# Side-Chain Recognition of a Salmonid KEN Domain-Containing Protein

The target was a KEN domain-containing protein from Salmonidae.

Target sequence: MINENPDDRPTVEETLNHPLFWKPQRRVEYLRRIGNEKEVGKYSDADQKLLEALKQSATERSFCQWRSKLPSELMKKMDGKQPYPENMLGLLRFIRNLHEHNAEDLESVDLMNMFPDLFGCVYMLAKKQSWNSRPGLKNVFQRDLRS

Starting minibinder: GDDDDDDDDDDDDDDDDDDDDDDDDDAYYYNLLSKLENMDESEFAAFIDRYGFPFFSPSILARFRSGDKRFFRFLKRDLLELFRRALRARRRRQ

Folding the sequences together gives this model.
Amino acid sequence: MINENPDDRPTVEETLNHPLFWKPQRRVEYLRRIGNEKEVGKYSDADQKLLEALKQSATERSFCQWRSKLPSELMKKMDGKQPYPENMLGLLRFIRNLHEHNAEDLESVDLMNMFPDLFGCVYMLAKKQSWNSRPGLKNVFQRDLRS
Amino acid sequence: GDDDDDDDDDDDDDDDDDDDDDDDDDAYYYNLLSKLENMDESEFAAFIDRYGFPFFSPSILARFRSGDKRFFRFLKRDLLELFRRALRARRRRQ
């Protein structure tokens, strides 16, 4: 897209809507919406195709100790009945629930800095799964996160 | 949504207090532009590795990781030019 092929010059809107230029809040909103996808909500019964796509999207990156990067008091508040599993799906569900129930705590943790590779890994996963055109996600790509 | 929909229709703040929606976006974009302009090759490579890896081919990413400084400068220049054009066009619409 913004890459080696100049034949398709993007419009102003396409340029500013490209994820490379998204504001941090828009990236977090995307992660929240990914966490709402059915496949992510079923992280304890994950589809074999999803597990394989996860391995591909997170090849050099591991999220298997993500809980330790967050304040223990926040994790205690968020865990409820069962702790979130220490993998990318668990982290995505945690982010979704943090956003839905504890927005002020969301501001106190810099998710993009704590997990610098998360957005890119999730975007690759969602692209491989063709999720970005789904109703829950397509509006993030159309530019207006303030709704 | 329509034009009235949540676009700071409390109008007093739009004009004088710097329309927070547009000014927040503008402030972010111009801050990002300034950061990108001032990145050295190492910083730009880290930026692309963190945020760009979904959008570039593996061979291009390998060139970033290997420290090909001339390629970084070329790509950075093209990204900056694209971004500057987009920001100019956005301001004209206002």

All structures and binding outcomes described here were estimated by computation, and none has been measured.

## 1. D25->E, R50->Q, L79->F and R90->S

Carrying these four mutations, the binder was predicted to bind worse than its parent, the starting design. In the parent, D25 formed a salt bridge with target K23, while R50, L79 and R90 rested against target P116, L20 and L16, respectively. The variant could not be placed reliably on the target, so the loss could not be traced to any one mutation.

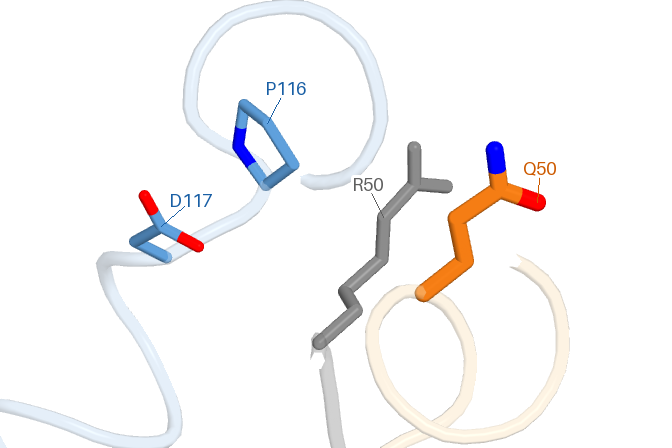
R50->Q near target P116 and D117, with the variant laid onto the earlier pose (old side chain gray, new orange, target residues blue). Throughout, dashed lines are the polar contacts of just the one model drawn; the text follows the consensus of the predictions, so the two can differ.

## 2. D49->N

In the calculations, D49->N appeared neutral for binding. The helix 2 aspartate had no stable contact, and the asparagine only grazed target D117 in a shifted pose. Removing a charge at this margin seemed to matter little, and the parent was retained.

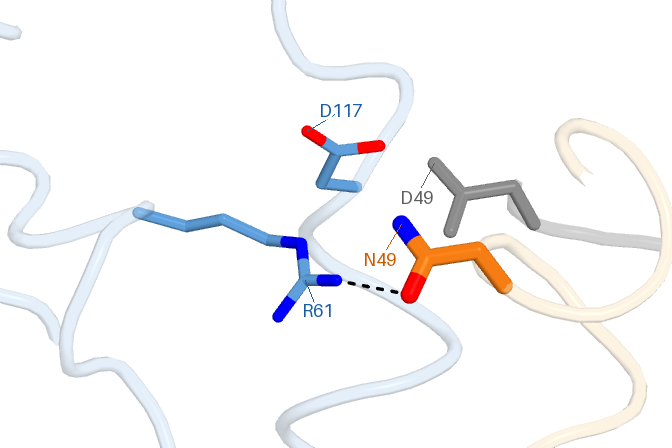
D49->N with target R61 and D117.

## 3. L79->S

Put simply, L79->S made the modelled binder stick less tightly. The leucine on helix 4 had packed against target L20, whereas the variant had no dependable pose. A small, polar serine probably could not replace that hydrophobic contact.

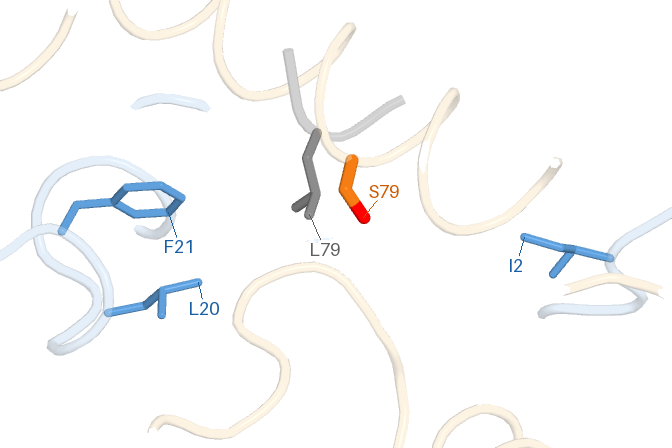
L79->S with target I2, L20 and F21.

## 4. D24->S and I60->P

With D24->S and I60->P, the binder was expected to hold the target about as tightly as before. Position 24 on helix 1 lost a faint contact with target K23, and position 60 on helix 3 had no lasting contact in either form. As the pose moved, binder R50 traded target P116 for G120 and a salt bridge to D117, while binder Y51 moved from target R27 to L20. Gains and losses may have cancelled, and the parent stayed.

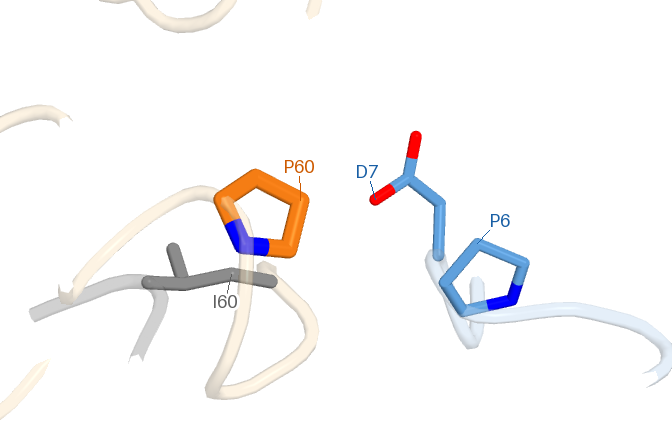
I60->P near target P6 and D7, with the old binder laid onto the new pose.

## 5. D8->L

The D8->L substitution left predicted affinity essentially unchanged. The pose shifted, but neither side chain at this position in the binder's acidic N-terminal stretch engaged the target consistently. The leucine apparently had nothing to pack against and was not kept.

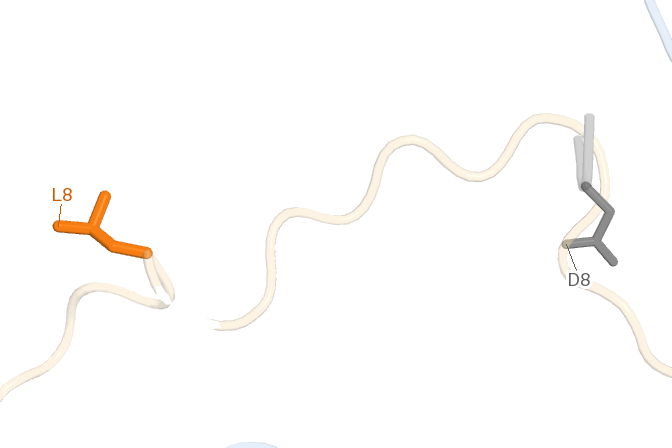
D8->L, with no target residue close enough to be drawn.

## 6. Y51->Q and A86->L

Carrying Y51->Q and A86->L, the binder was predicted to bind far worse than the parent. Y51 on helix 2 had lain against target R27, and A86 on helix 4 against target T15 and L16. No reliable pose emerged. Loss of the ring or crowding by the leucine might have contributed, but the pair could not be separated.

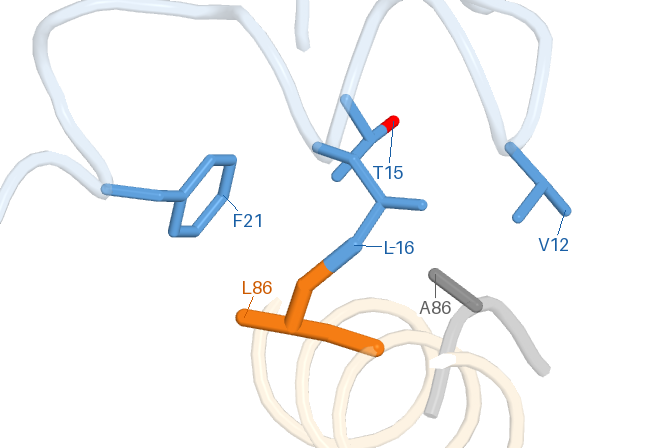
A86->L with target V12, T15, L16 and F21.

## 7. Y51->D and P54->G

According to the calculations, Y51->D with P54->G appeared to boost binding, and this variant became the parent. Aspartate replaced the tyrosine's packing on target R27 with a salt bridge. In the binder's adjoining loop, P54 had packed on target G120 and Y123, whereas glycine only brushed target M1 and H18.

In the new pose, binder F53 gained a backbone hydrogen bond to target H18, binder F55 exchanged target P19 for F21, and binder R85 no longer sat near the like-charged target R9. Charge pairing and a more pliable loop were both plausible causes, though neither was tested alone.

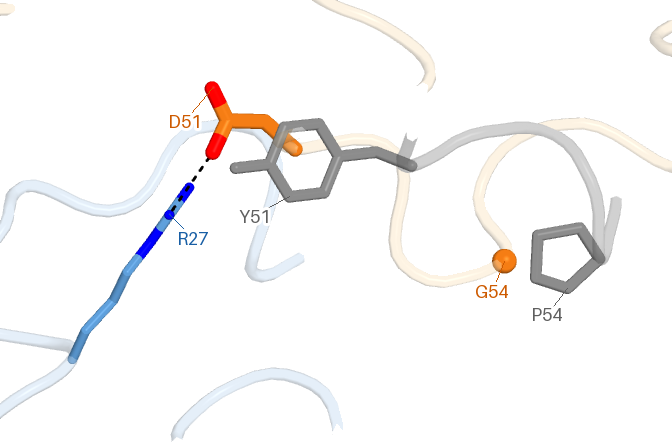
P54->G and Y51->D with target R27, the old binder laid onto the new pose.

## 8. F55->L

In short, F55->L made the modelled binder stick far less tightly. The loop phenylalanine had packed among target I2, P10, H18, L20 and F21. Leucine kept the backbone hydrogen bond to I2 but lost P10 and F21 as the pose shifted. Hydrophobicity alone was apparently insufficient, and the site seemed to need the reach of the ring.

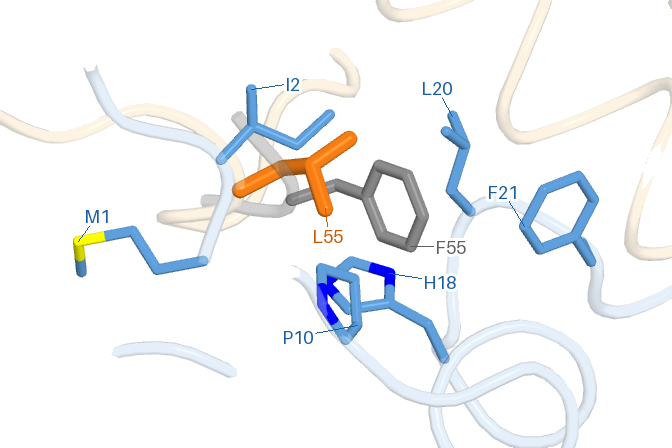
F55->L with target M1, I2, P10, H18, L20 and F21.

## 9. F74->R

With F74->R, the binder was predicted to bind more tightly, and the mutation was carried forward. The pose changed, but neither residue at this helix 4 position touched the target steadily, so the contacts did not explain the gain.

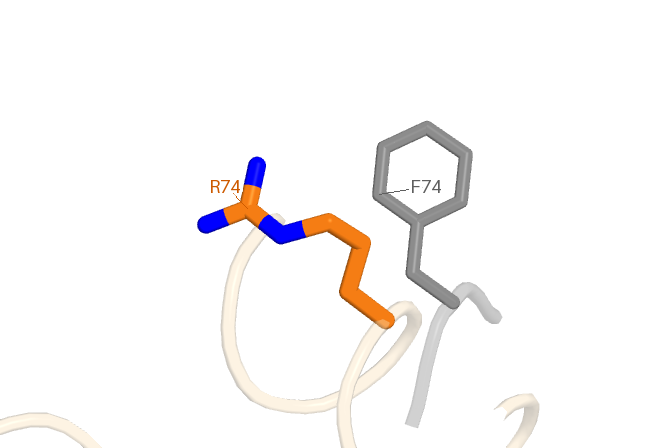
F74->R, with no target residue near enough to be drawn.

## 10. L32->M, I60->V, L79->P and L82->M

These substitutions together sharply reduced predicted affinity, leaving no trustworthy pose. In the parent, L32 packed on target F21, I60 on target N3, and L82 on target I2 and T15, while L79 just reached F21. Proline lacks the amide hydrogen used in helical hydrogen bonding and may have distorted helix 4, although the other mutations could also have contributed.

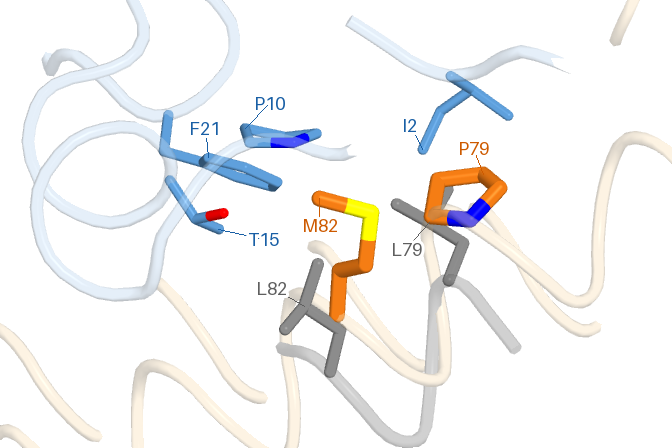
L82->M and L79->P with target I2, P10, T15 and F21.

## 11. F55->L in the R74 parent

Carrying F55->L, the binder was again predicted to bind far worse than its parent. Leucine kept only the packing on target H18, and even the backbone bond to target I2 disappeared. Farther away, binder L87 and R93 lost their packing on target L16 and R146, suggesting that the ring helped seat the whole binder.

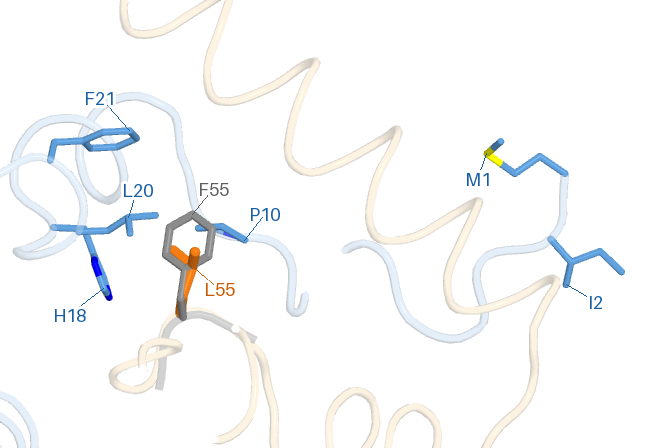
F55->L with target M1, I2, P10, H18, L20 and F21.

## 12. Y28->A, F53->L, L82->P and R93->K

In the model, this combination appeared to compromise binding severely. Y28 on helix 1 had packed along target W22, K23 and P24 and hydrogen-bonded to the W22 backbone; alanine did neither. F53 had nestled among target P19, L20, R27, F119, G120 and Y123, whereas leucine merely skimmed G120.

On helix 4, P82 and K93 kept only faint contacts with target T15 and E13. New bonds from binder Y29 and R90 to target D144 evidently could not compensate for these combined losses.

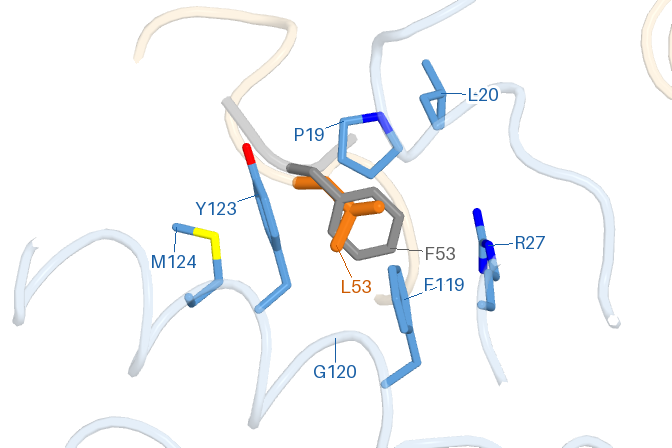
F53->L with target P19, L20, R27, F119, G120, Y123 and M124.

## 13. F53->P and F55->L

Simply stated, F53->P with F55->L greatly loosened the predicted association. Proline gave up the extensive packing of F53 and scarcely reached target M124. L55 retained target H18 and L20, adding a backbone hydrogen bond to H18, but lost I2, P10 and F21. Because F55->L was already costly alone, the proline's share remained unknown.

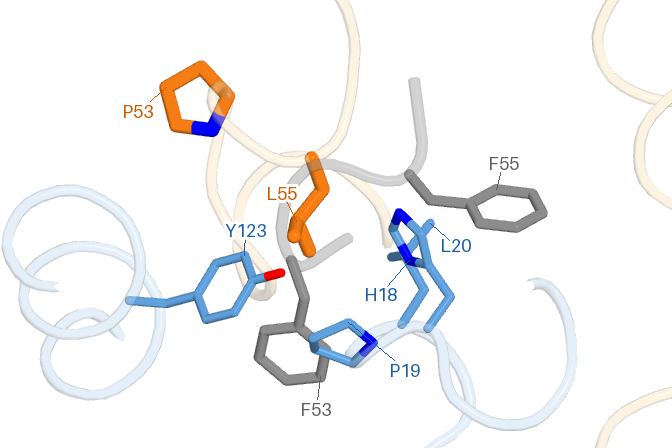
F53->P and F55->L with target H18, P19, L20 and Y123, the old binder laid onto the new pose.

## 14. D18->E, F47->Y, R85->K and R93->W

With these mutations, the binder was expected to bind less tightly. E18 reached target R143, Y47 on helix 2 added a hydrogen bond to the target L20 backbone, and K85 stayed marginal beside target V12. W93 packed on target L145 and R146 but gave up the arginine's salt bridge to target E13, while binder F53 slipped off target R27. The new contacts brought no net benefit, and no single cause stood out.

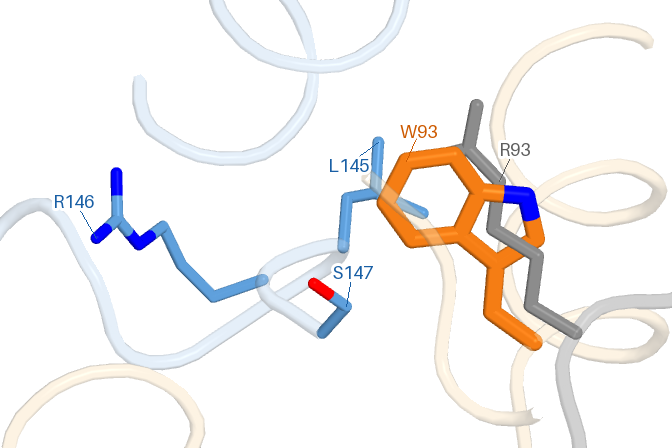
R93->W with target L145, R146 and S147, the old binder laid onto the new pose.

## 15. D17->P, Y29->R, F56->M and I60->M

These substitutions greatly lowered computed affinity. R29 on helix 1 formed a salt bridge with target D144 but also approached the like-charged target R26. M56 lost the phenylalanine's packing on target I2, M60 moved from target N3 to I2, and position 17 remained unengaged. Binder D16 and D18 drew near the acidic target E29, although D16 also paired with target R33. Repulsion and disturbed loop packing may both have contributed.

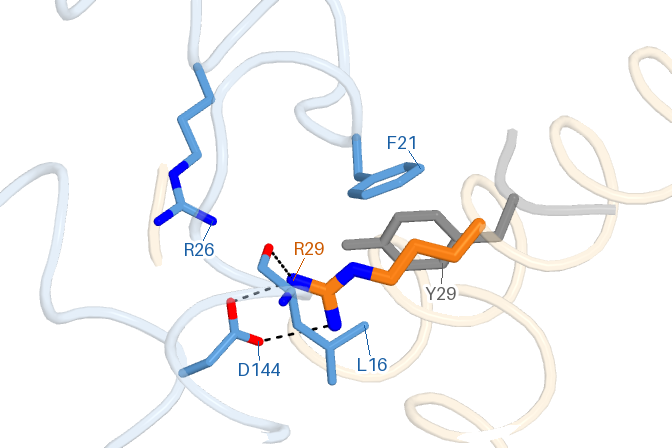
Y29->R with target L16, F21, R26 and D144.

## 16. Y28->F, I60->A, A86->L and R93->M

Carrying these four mutations, the binder was predicted to bind better than its parent, and all were kept. F28 lost the hydrogen bond to target W22 but still packed on K23 and P24, and A60 still met target N3. L86 exchanged target V12 for F21 while keeping T15 and L16. M93 gave up the salt bridge to target E13 and lay against L145 and R146. Binder Y29 also gained a hydrogen bond to the target F21 backbone.

Better nonpolar packing was a plausible explanation, but no mutation could be credited alone. L86 had also appeared in the much poorer variant 6, so its effect could not be judged apart from its surroundings.

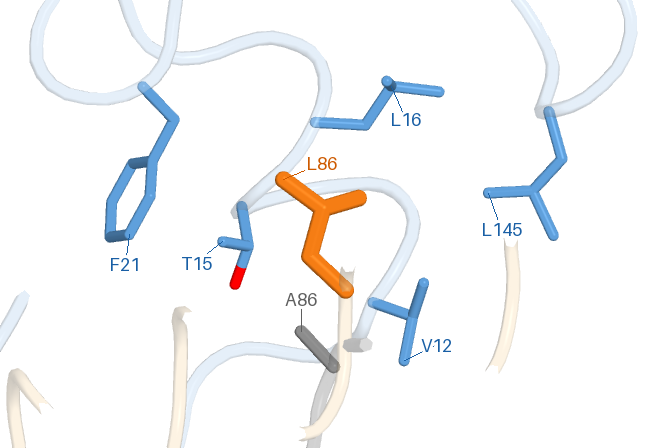
A86->L with target V12, T15, L16, F21 and L145.

## What the predictions favored

Variant 16 was the best design, with a confidently modelled interface and far better predicted binding than the start. It carried Y28->F, Y51->D, P54->G, I60->A, F74->R, A86->L and R93->M.

Final sequence: GDDDDDDDDDDDDDDDDDDDDDDDDDAFYYNLLSKLENMDESEFAAFIDRDGFGFFSPSALARFRSGDKRFFRRLKRDLLELFRRLLRARRRMQ

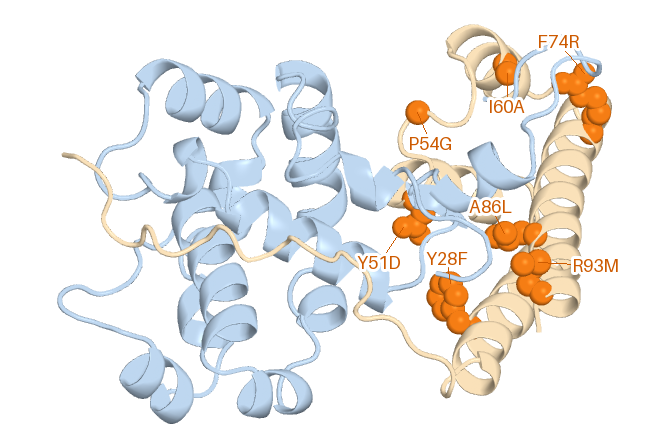
The final complex, with the target pale blue, the binder pale orange and side chains that differ from the start as orange spheres.

The predictions favored a hydrophobic interface centered on target L20 and F21. The firmest evidence was for phenylalanine at binder position 55, which reached both residues as well as the target's N-terminus. Binder F53 covered the neighboring patch around target P19, F119 and Y123, though it was never mutated alone. Binder F47, L79, L82, F83 and L86 completed the nonpolar surface.

Around this core, the best design placed a ring at position 28 against target K23 and P24, glycine at 54, and methionine at 93 beside target L145 and R146. Binder D25, R50 and D51 formed salt bridges with target K23, D117 and R27, respectively. In this final model, binder R74 also hydrogen-bonded to the backbone of target N3 and E4.

The predictions argued against leucine at 55 and serine at 79. Less directly, since the evidence came from combined mutations, they disfavored removing the rings at 28, 53 and 56, placing proline within helix 4, and bringing like charges together across the interface.